# Covering the paired helices and Tyr133–Trp134 loop of an SIP domain-containing protein

The surface covered here is formed by two target helices and a neighbouring strand and loop. The helices offer greasy patches interrupted by acidic side chains. The strand and loop add a lysine, a tyrosine and a tryptophan, with arginines close by. A binder therefore has to match oily, charged and aromatic ground at once.

The target is an SIP domain-containing protein from Alphaproteobacteria, and the binder is an 89-residue minibinder. Every structure and every binding outcome below is a computational prediction; none has been measured in a laboratory.

Target sequence: MSEGDTCQFFGLRRSLDLTDLGAPIVLFGDETSFGLAAALRDSLQAGGALHLFETTDIAESRPVLDSIGLGEARLIARNADHTHLATAESELLRLGANGAQFVLTGKASSIQRVGRALKTAGVASSRIRAKAYWAPGKTGLD

Starting binder sequence: GESGSSEDKRETLEALREIFEEMLRNGFTEDVKQKLEQLRAAVANFDDPRVPRIVNFFINILLRFGDDPEELEELYEDNREFLEKLLSQ

Here is the predicted structure of the unmutated complex.
């Protein structure tokens, strides 16, 4: 029986490259990032990652985070005017003051803005990793 | 032991994987949306309340962002592992 194609995996999964990341790690993301956050925590020793998430619905997100062992994650509600990101930028700079590695995930425009703020504040580009899961308006009309 | 519950969890994981593969092939169609809502109903009766909580959360992610993914395959793979851990317990 023919194999049909040479495709041997469903989906083209790309893991975030963590081989040169040291502790401490600060993960920024949103509800699309919870799985990555859980996997990262499971792969780290004691003192793992600190987590900050922008989320559509804090009441929905908190029980999920509790259920997967991330109940101490910091949550901020996403605002349509993006004013919550100023808070996120300040928190990330505070959490990473000791030379933390940053992993920025979730919404593409949030990642770009937060990444720019970190670089402007002097965080070296080698300390920042990014993985976008979504962006509004894929048609290019936005 | 857990013959019924373990089989129900395995079926749930299989259903999620099949829906996701359909999304990769055909996009976020009305048929995909209907299958996600059917899955939501199917997990409502699990004895472990973490199962419907986490499965419904993943369904909500797909319903909210399925039209606008940057890395849909990676979104699934990054969430699949913790879903499998939960549902295998």
């Amino acid at each position: 029986m023919s194999e049909g194609d040479t495709c041997q995996f469903f989906g083209l999964r790309r893991s975030l490259d963590l081989t040169d990341l040291g502790a401490p790690i600060v993960l920024f993301g949103d509800e699309t990032s919870f799985g990555l956050a859980a996997a990262l925590r499971d792969s780290l020793q004691a003192g793992g990652a600190l987590h900050l998430f922008e989320t559509t619905d804090i009441a929905e997100s908190r029980p999920v985070l509790d259920s997967i062992g991330l109940g101490e994650a910091r949550l901020i509600a996403r605002n349509a005017d993006h004013t919550h990101l100023a808070t996120a930028e300040s928190e990330l700079l505070r959490l990473g003051a000791n030379g933390a590695q940053f992993v920025l995930t979730g919404k593409a425009s949030s990642i770009q803005r937060v990444g720019r703020a970190l670089k402007t504040a002097g965080v070296a580009s080698s300390r920042i990793r990014a993985k976008a899961y979504w962006a509004p308006g894929k048609t290019g009309l936005d | 032991g857990e013959s019924g519950s373990s089989e129900d969890k395995r079926e749930t994981l299989e259903a999620l994987r099949e829906i996701f593969e359909e999304m990769l092939r055909n996009g976020f169609t009305e048929d995909v949306k209907q299958k996600l809502e059917q899955l939501r109903a199917a997990v409502a009766n699990f004895d472990d309340p973490r199962v419907p909580r986490i499965v419904n959360f993943f369904i909500n992610i797909l319903l909210r962002f399925g039209d606008d993914p940057e890395e849909l395959e990676e979104l699934y793979e990054d969430n699949r592992e913790f879903l499998e851990k939960l549902l295998s317990q």

Two binder helices do most of the work in the starting model. On helix 3, Arg53, Phe57, Ile61, Arg64 and Phe65 run along the target's helices towards Trp134. On helix 4, Glu74, Leu75, Asp78, Glu81, Phe82 and Lys85 run from the target's Lys131 and Tyr133 to its Gly35, Ile68 and Asp42. Each step below alters the running best, which at first is this starting design.

## The Glu31–Glu60 face

Step 1 combines Phe57Tyr and Glu70Gln. Phe57 rests on the target's Glu31, Phe34, Glu60 and Val64. Glu70 lies along Ala132 to Ala135 of the target and shares a backbone hydrogen bond with Tyr133. Here the pair is predicted to keep binding steady, so the running best is unchanged. Tyr57 hydrogen-bonds to the backbone of the target's Glu31 and keeps Phe34 and Val64, while Gln70 makes only light contacts. The new polar bond may offset what is lost.

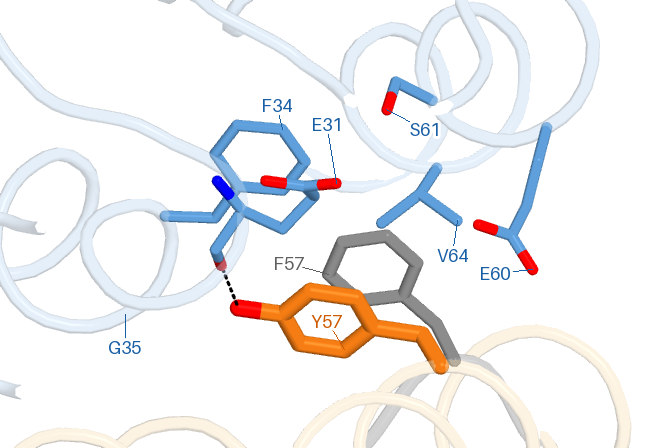
Phe57Tyr beside the target's Glu31, Phe34, Glu60 and Val64, with the old side chain in gray, the new one in orange and target residues in blue. In every panel, a dashed line is a polar contact in that particular model; the discussion ignores those that don't recur across predictions.

Step 2 combines Glu21Met and Arg64Met. Glu21 has no lasting contact with the target; Arg64 forms salt bridges with the target's Glu31 and Glu60. In this mutant, target binding is predicted to be diminished, and the starting design is kept. Neither methionine settles against the target. Methionine carries no charge, so the loss of both salt bridges is a likely reason.

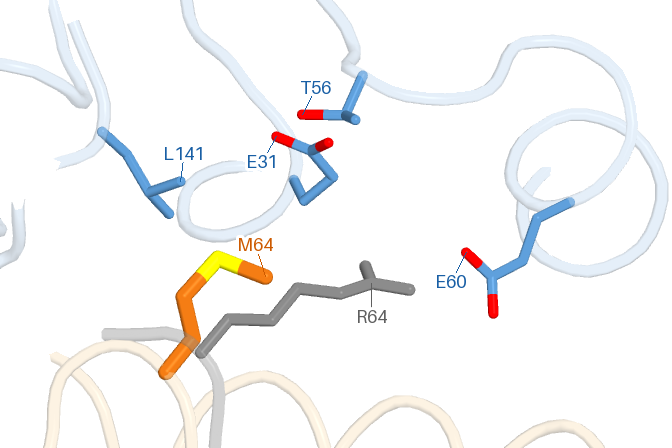
Arg64Met, with the target's Glu31, Thr56, Glu60 and Leu141.

## The Thr32 and Tyr133 seam

Step 3 combines Ile61Val, Leu75Phe and Asp78Glu. Ile61 covers the target's Glu31 and Thr32, and Leu75 covers Thr32 and Tyr133. Asp78 forms salt bridges with the target's Arg13 and Lys131 and a hydrogen bond with Tyr133. For binding to the target, this trio is predicted to be detrimental, and the running best stands. Val61 makes only faint contact, and Phe75 keeps both neighbours. Glu78 keeps Tyr133 but neither salt bridge, which may be part of the cost.

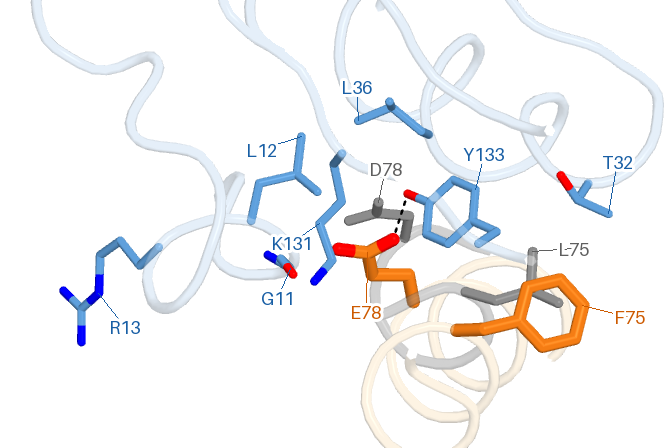
Asp78Glu and Leu75Phe near the target's Arg13, Thr32, Leu36, Lys131 and Tyr133.

Step 4 combines Glu71Val, Glu74Asp and Leu75Phe. Glu71 lightly meets the target's Ala132 and Tyr133, Glu74 forms a salt bridge with Lys131, and Leu75 covers Thr32 and Tyr133. Here the three replacements are predicted to lower binding, and none is carried forward. The binder shifts. Val71 reaches the target's Tyr133 and Trp134, but Asp74 touches Lys131 without a salt bridge, and Phe75 keeps only Thr32. The backbone bonds of Asp68 and Glu70 to the target also disappear. The lost polar links may outweigh the new greasy contact.

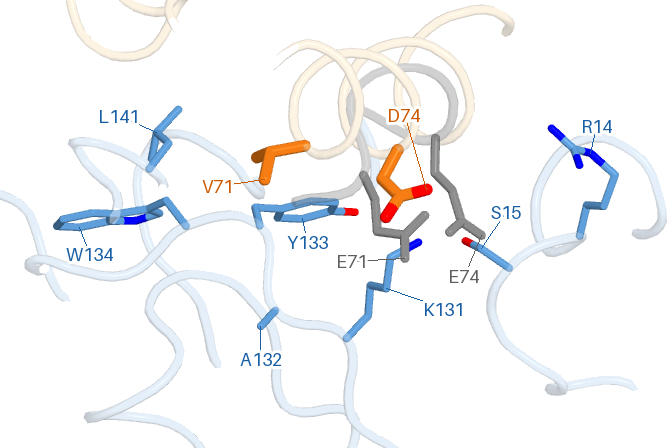
Glu74Asp and Glu71Val beside the target's Lys131, Ala132, Tyr133 and Trp134.

Step 5 combines Ile61Ser, Leu75Tyr and Asp78Ser. The old residues are the same three as in step 3: two greasy side chains over the target's Thr32, and an aspartate paired with its Arg13 and Lys131. In this mutant, target binding is predicted to be greatly diminished, and the starting design remains the best. The model gives no dependable placement, so new contacts cannot be read. Serine is small and uncharged, so it probably replaces neither the isoleucine nor the aspartate well.

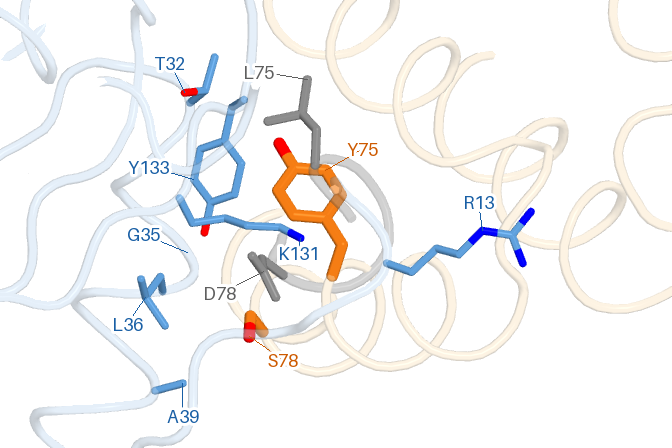
Asp78Ser and Leu75Tyr with the target's Arg13, Thr32, Leu36, Lys131 and Tyr133.

Step 6 combines Ile61Lys, Asp67Tyr and Lys85His. Ile61 sits on the target's Glu31 and Thr32, Asp67 has no settled contact, and Lys85 forms a salt bridge with Asp42. For binding to the target, the set is predicted to be strongly detrimental, and the running best stays put. The binder shifts, Lys61 lies against the target's Trp134, and Tyr67 finds no partner. His85 only grazes Ile68, and Phe57 leaves Phe34 and Val64. Charged lysine is probably a poor stand-in for greasy isoleucine.

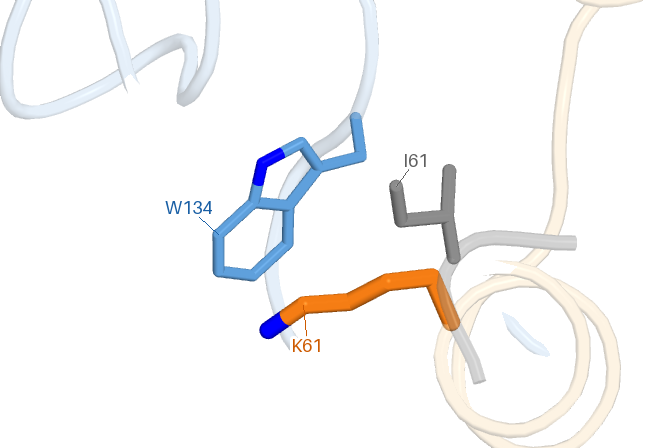
Ile61Lys beside the target's Trp134, with the old binder laid onto the new pose.

## The Trp134 edge and the Gly35–Ile68 patch

Step 7 combines Asn60Lys and Phe65Asn. Asn60 hydrogen-bonds to the target's Glu60, and Phe65 covers Glu31, Thr32 and Trp134. Here the pair is predicted to lower binding, and the starting design is retained. Lys60 gains a salt bridge with the target's Glu60, but Asn65 keeps only Trp134. The binder moves, and Arg64 loses both of its salt bridges. Asparagine is smaller and more polar than phenylalanine, which may explain the thinner cover.

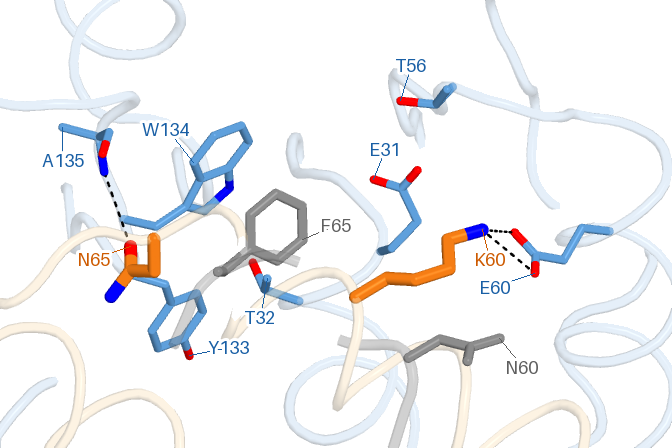
Phe65Asn and Asn60Lys near the target's Glu31, Thr32, Glu60, Tyr133 and Trp134.

Step 8 combines Glu73Lys, Glu81Gln and Phe82Lys. Glu73 has no settled contact, Glu81 forms a salt bridge with the target's Arg13, and Phe82 rests on Gly35 and Ile68. In this mutant, target binding is predicted to be greatly diminished, with nothing carried forward. No trustworthy placement emerges, so the individual effects stay hidden. A charged lysine in place of a greasy ring is a plausible contributor.

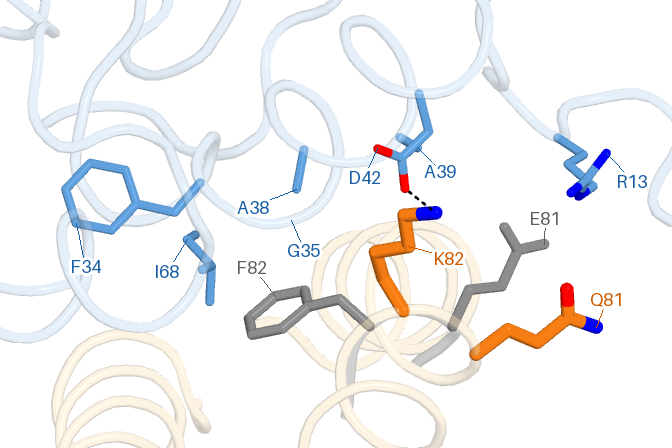
Phe82Lys and Glu81Gln with the target's Arg13, Phe34, Gly35, Ala38 and Ile68.

Step 9 combines Phe65Val, Glu74Asp and Asp78Glu. Phe65 covers the target's Glu31, Thr32 and Trp134; Glu74 pairs with Lys131, and Asp78 with Arg13 and Lys131. For binding to the target, this trio is predicted to be strongly detrimental, and the running best is unchanged. In a shifted pose, Val65 meets only Tyr133 and Asp74 has faint contacts. Glu78 reaches Gly35 and Leu36 and keeps its bond to Tyr133, but forms no salt bridge. Valine's smaller size may account for the lost cover at position 65.

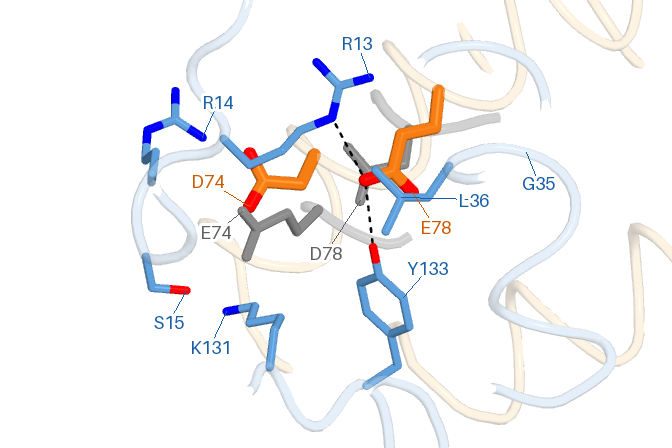
Asp78Glu and Glu74Asp near the target's Arg13, Gly35, Leu36, Lys131 and Tyr133.

Step 10 combines Phe65Leu and Glu81Gln. Phe65 has the same three target neighbours, and Glu81 its salt bridge with the target's Arg13. Here the pair is predicted to lower binding, so the starting design stays in front. Leu65 keeps only Trp134, Gln81 touches nothing lastingly, and the backbone bonds from Asp68 and Glu70 are lost as the binder shifts. Leucine is greasy but not aromatic, which may matter beside a tryptophan.

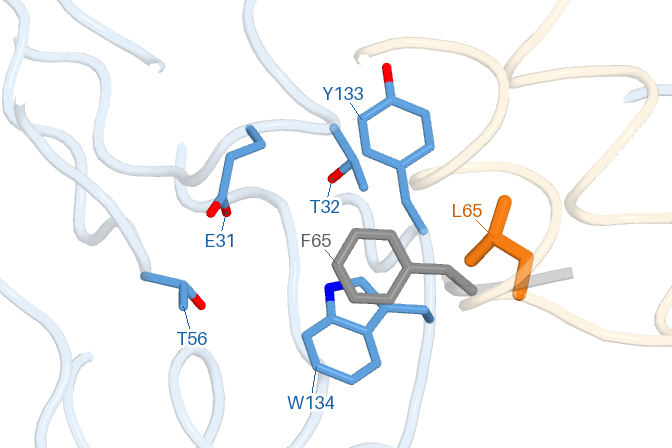
Phe65Leu with the target's Glu31, Thr32, Tyr133 and Trp134.

## From Pro63–Ser67 across to Trp134

Step 11 combines Arg53Asn, Ile61Thr and Phe82Lys. Arg53 lies over the target's Pro63 and Val64 and hydrogen-bonds to Ser67. Ile61 covers Glu31 and Thr32, and Phe82 covers Gly35 and Ile68. In this mutant, target binding is predicted to be greatly diminished, and the running best is kept. The model cannot place the binder reliably. All three replacements are more polar or shorter than what they replace, so reduced cover is a reasonable suspicion.

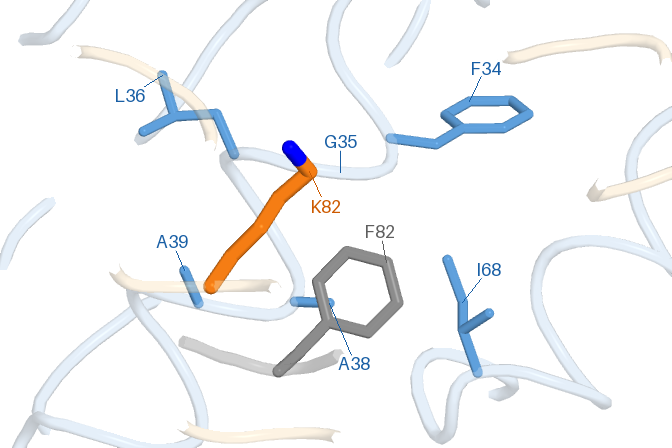
Phe82Lys beside the target's Phe34, Gly35, Ala38 and Ile68.

Step 12 combines Arg53Val and Phe65Val, removing Arg53 from the target's Pro63, Val64 and Ser67, and Phe65 from its Glu31, Thr32 and Trp134. For binding to the target, the pair is predicted to be strongly detrimental, and neither valine is kept. Again no placement can be trusted. Valine cannot supply arginine's hydrogen bond or phenylalanine's ring, though the model does not show which loss matters more.

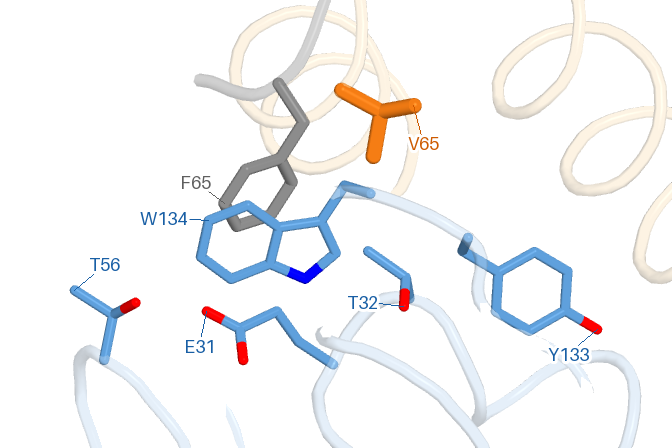
Phe65Val near the target's Glu31, Thr32, Tyr133 and Trp134, with the variant laid onto the earlier design's pose.

Step 13 combines Phe65Tyr, Glu74Asp and Leu75Phe. Phe65 covers the target's Glu31, Thr32 and Trp134, Glu74 pairs with Lys131, and Leu75 covers Thr32 and Tyr133. Here the trio is predicted to raise binding, and all three replacements enter the running best. Tyr65 keeps its neighbours and adds hydrogen bonds to the target's Glu31, Thr56 and Arg78. Asp74 retains the salt bridge, and Phe75 retains both contacts. Tyrosine's added polar group is a likely help, although the three effects are not separated.

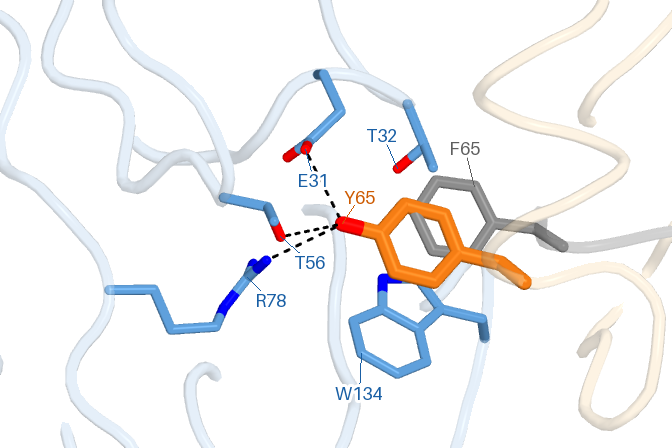
Phe65Tyr with the target's Glu31, Thr32, Thr56, Arg78 and Trp134.

Step 14 combines Arg53Ile with Phe75Leu, which restores the starting residue at 75. Arg53 covers the target's Pro63 and Val64 and bonds to Ser67; Phe75 covers Thr32 and Tyr133. In this mutant, target binding is predicted to be diminished, so the design from step 13 stands. Ile53 keeps only Val64, while Leu75 meets the same two residues as Phe75. Isoleucine cannot make the arginine's side-chain hydrogen bond, a probable part of the loss.

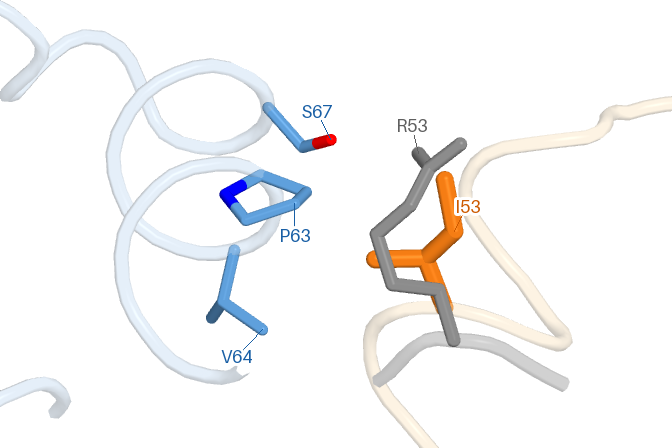
Arg53Ile beside the target's Pro63, Val64 and Ser67.

## The Tyr133 loop and the Glu31–Val64 face

Step 15 combines Glu71Lys and Glu81Asp. In the running best, Glu71 lightly meets the target's Ala132 and Glu81 its Leu12. For binding to the target, the pair is predicted to be detrimental, and neither is kept. Lys71 now lies on Tyr133 and Trp134, and Asp81 on Phe9. However, Tyr65 loses its bond to the target's Arg78, and Asp68 its backbone bond to Ala135. Those lost polar links may outweigh the added contacts.

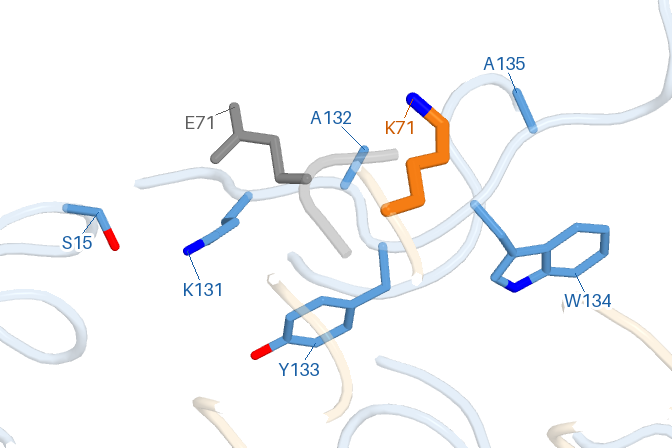
Glu71Lys near the target's Lys131, Ala132, Tyr133 and Trp134.

Step 16 combines Ile61Leu and Tyr65Val. Ile61 covers the target's Glu31 and Thr32; Tyr65 touches these and Trp134, with hydrogen bonds to Glu31, Thr56 and Arg78. Here the pair is predicted to lower binding, and the running best holds. Leu61 keeps both contacts, but Val65 makes only slight ones. The binder shifts, leaving its Arg64 near the target's Arg78 and without its Glu60 salt bridge. Valine cannot form tyrosine's side-chain hydrogen bonds, a likely factor.

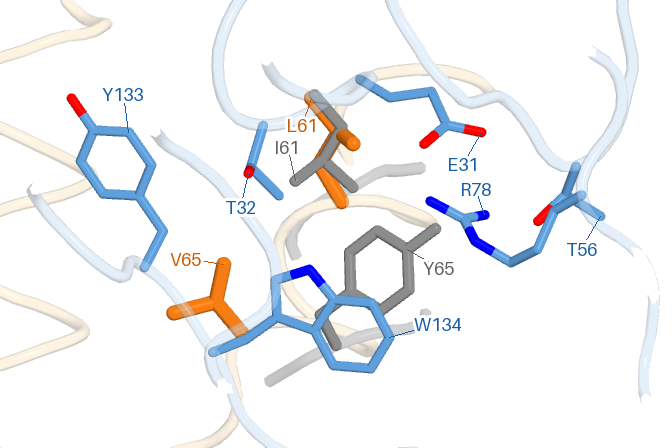
Tyr65Val and Ile61Leu with the target's Glu31, Thr32, Thr56, Arg78 and Trp134.

Step 17 combines Phe57Leu and Glu81Ala. Phe57 rests on the target's Glu31, Phe34, Glu60 and Val64; Glu81 has only a light touch on Leu12. In this mutant, target binding is predicted to be enhanced, and both replacements join the running best. Leu57 keeps all four contacts, and Ala81 makes none. Elsewhere, Arg50 reaches the target's Ser67 and Asn79 bonds to the backbone of Thr32, though Asp68 loses its contacts with Ala135 and Pro136. The contacts at 57 and 81 do not themselves explain the gain; those elsewhere may contribute.

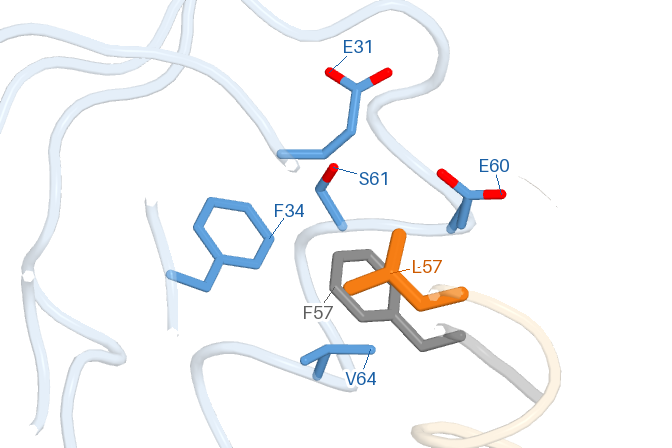
Phe57Leu beside the target's Glu31, Phe34, Glu60 and Val64.

The design from step 17 is the overall best, predicted to bind far better than the start. It carries Phe57Leu, Phe65Tyr, Glu74Asp, Leu75Phe and Glu81Ala.

Final binder sequence: GESGSSEDKRETLEALREIFEEMLRNGFTEDVKQKLEQLRAAVANFDDPRVPRIVNLFINILLRYGDDPEELEDFYEDNRAFLEKLLSQ

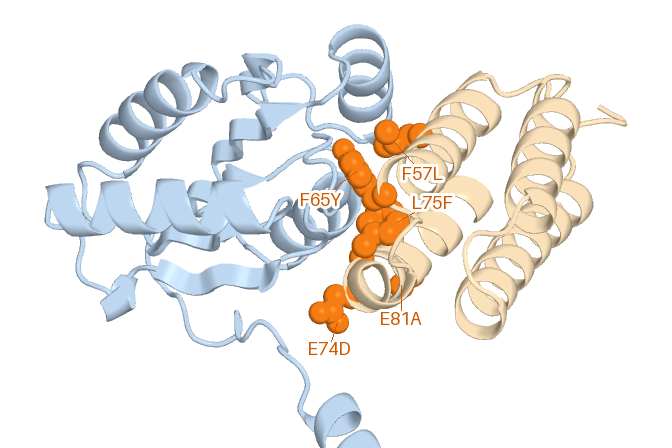
The whole final complex, with the target in pale blue, the binder in pale orange and the side chains that differ from the start as orange spheres.

## What this target wants from a binder

The predictions favor a greasy strip with polar links around it. Position 65 is best served by tyrosine, which combines a ring near the target's Trp134 with hydrogen bonds to Glu31, Thr56 and Arg78. Asparagine, valine and leucine all appear in weaker designs, though always with other replacements.

Isoleucine at 61 and phenylalanine at 82 are worth keeping. Every set that changes either one is predicted to do worse, including both sets with lysine at 82. Position 57 accepts tyrosine or leucine in the sets tried, so an aromatic ring does not seem essential there. Position 75 tolerates leucine or phenylalanine, with the outcome depending on the accompanying changes.

Among the polar positions, the predictions favor arginine at 53 for Pro63, Val64 and Ser67, and arginine at 64 for Glu31 and Glu60. Aspartate at 78 suits Lys131 and Tyr133; glutamate and serine there occur only in weaker sets. Aspartate at 74 can serve, but appears in both stronger and weaker designs. Position 81 does not need an acid once the other changes are in place.

The main things to avoid are lysine in the greasy strip, small side chains facing Trp134, and the loss of charge opposite Glu31, Glu60 or Lys131. Since every step combines replacements, these remain preferences rather than proven single-residue effects.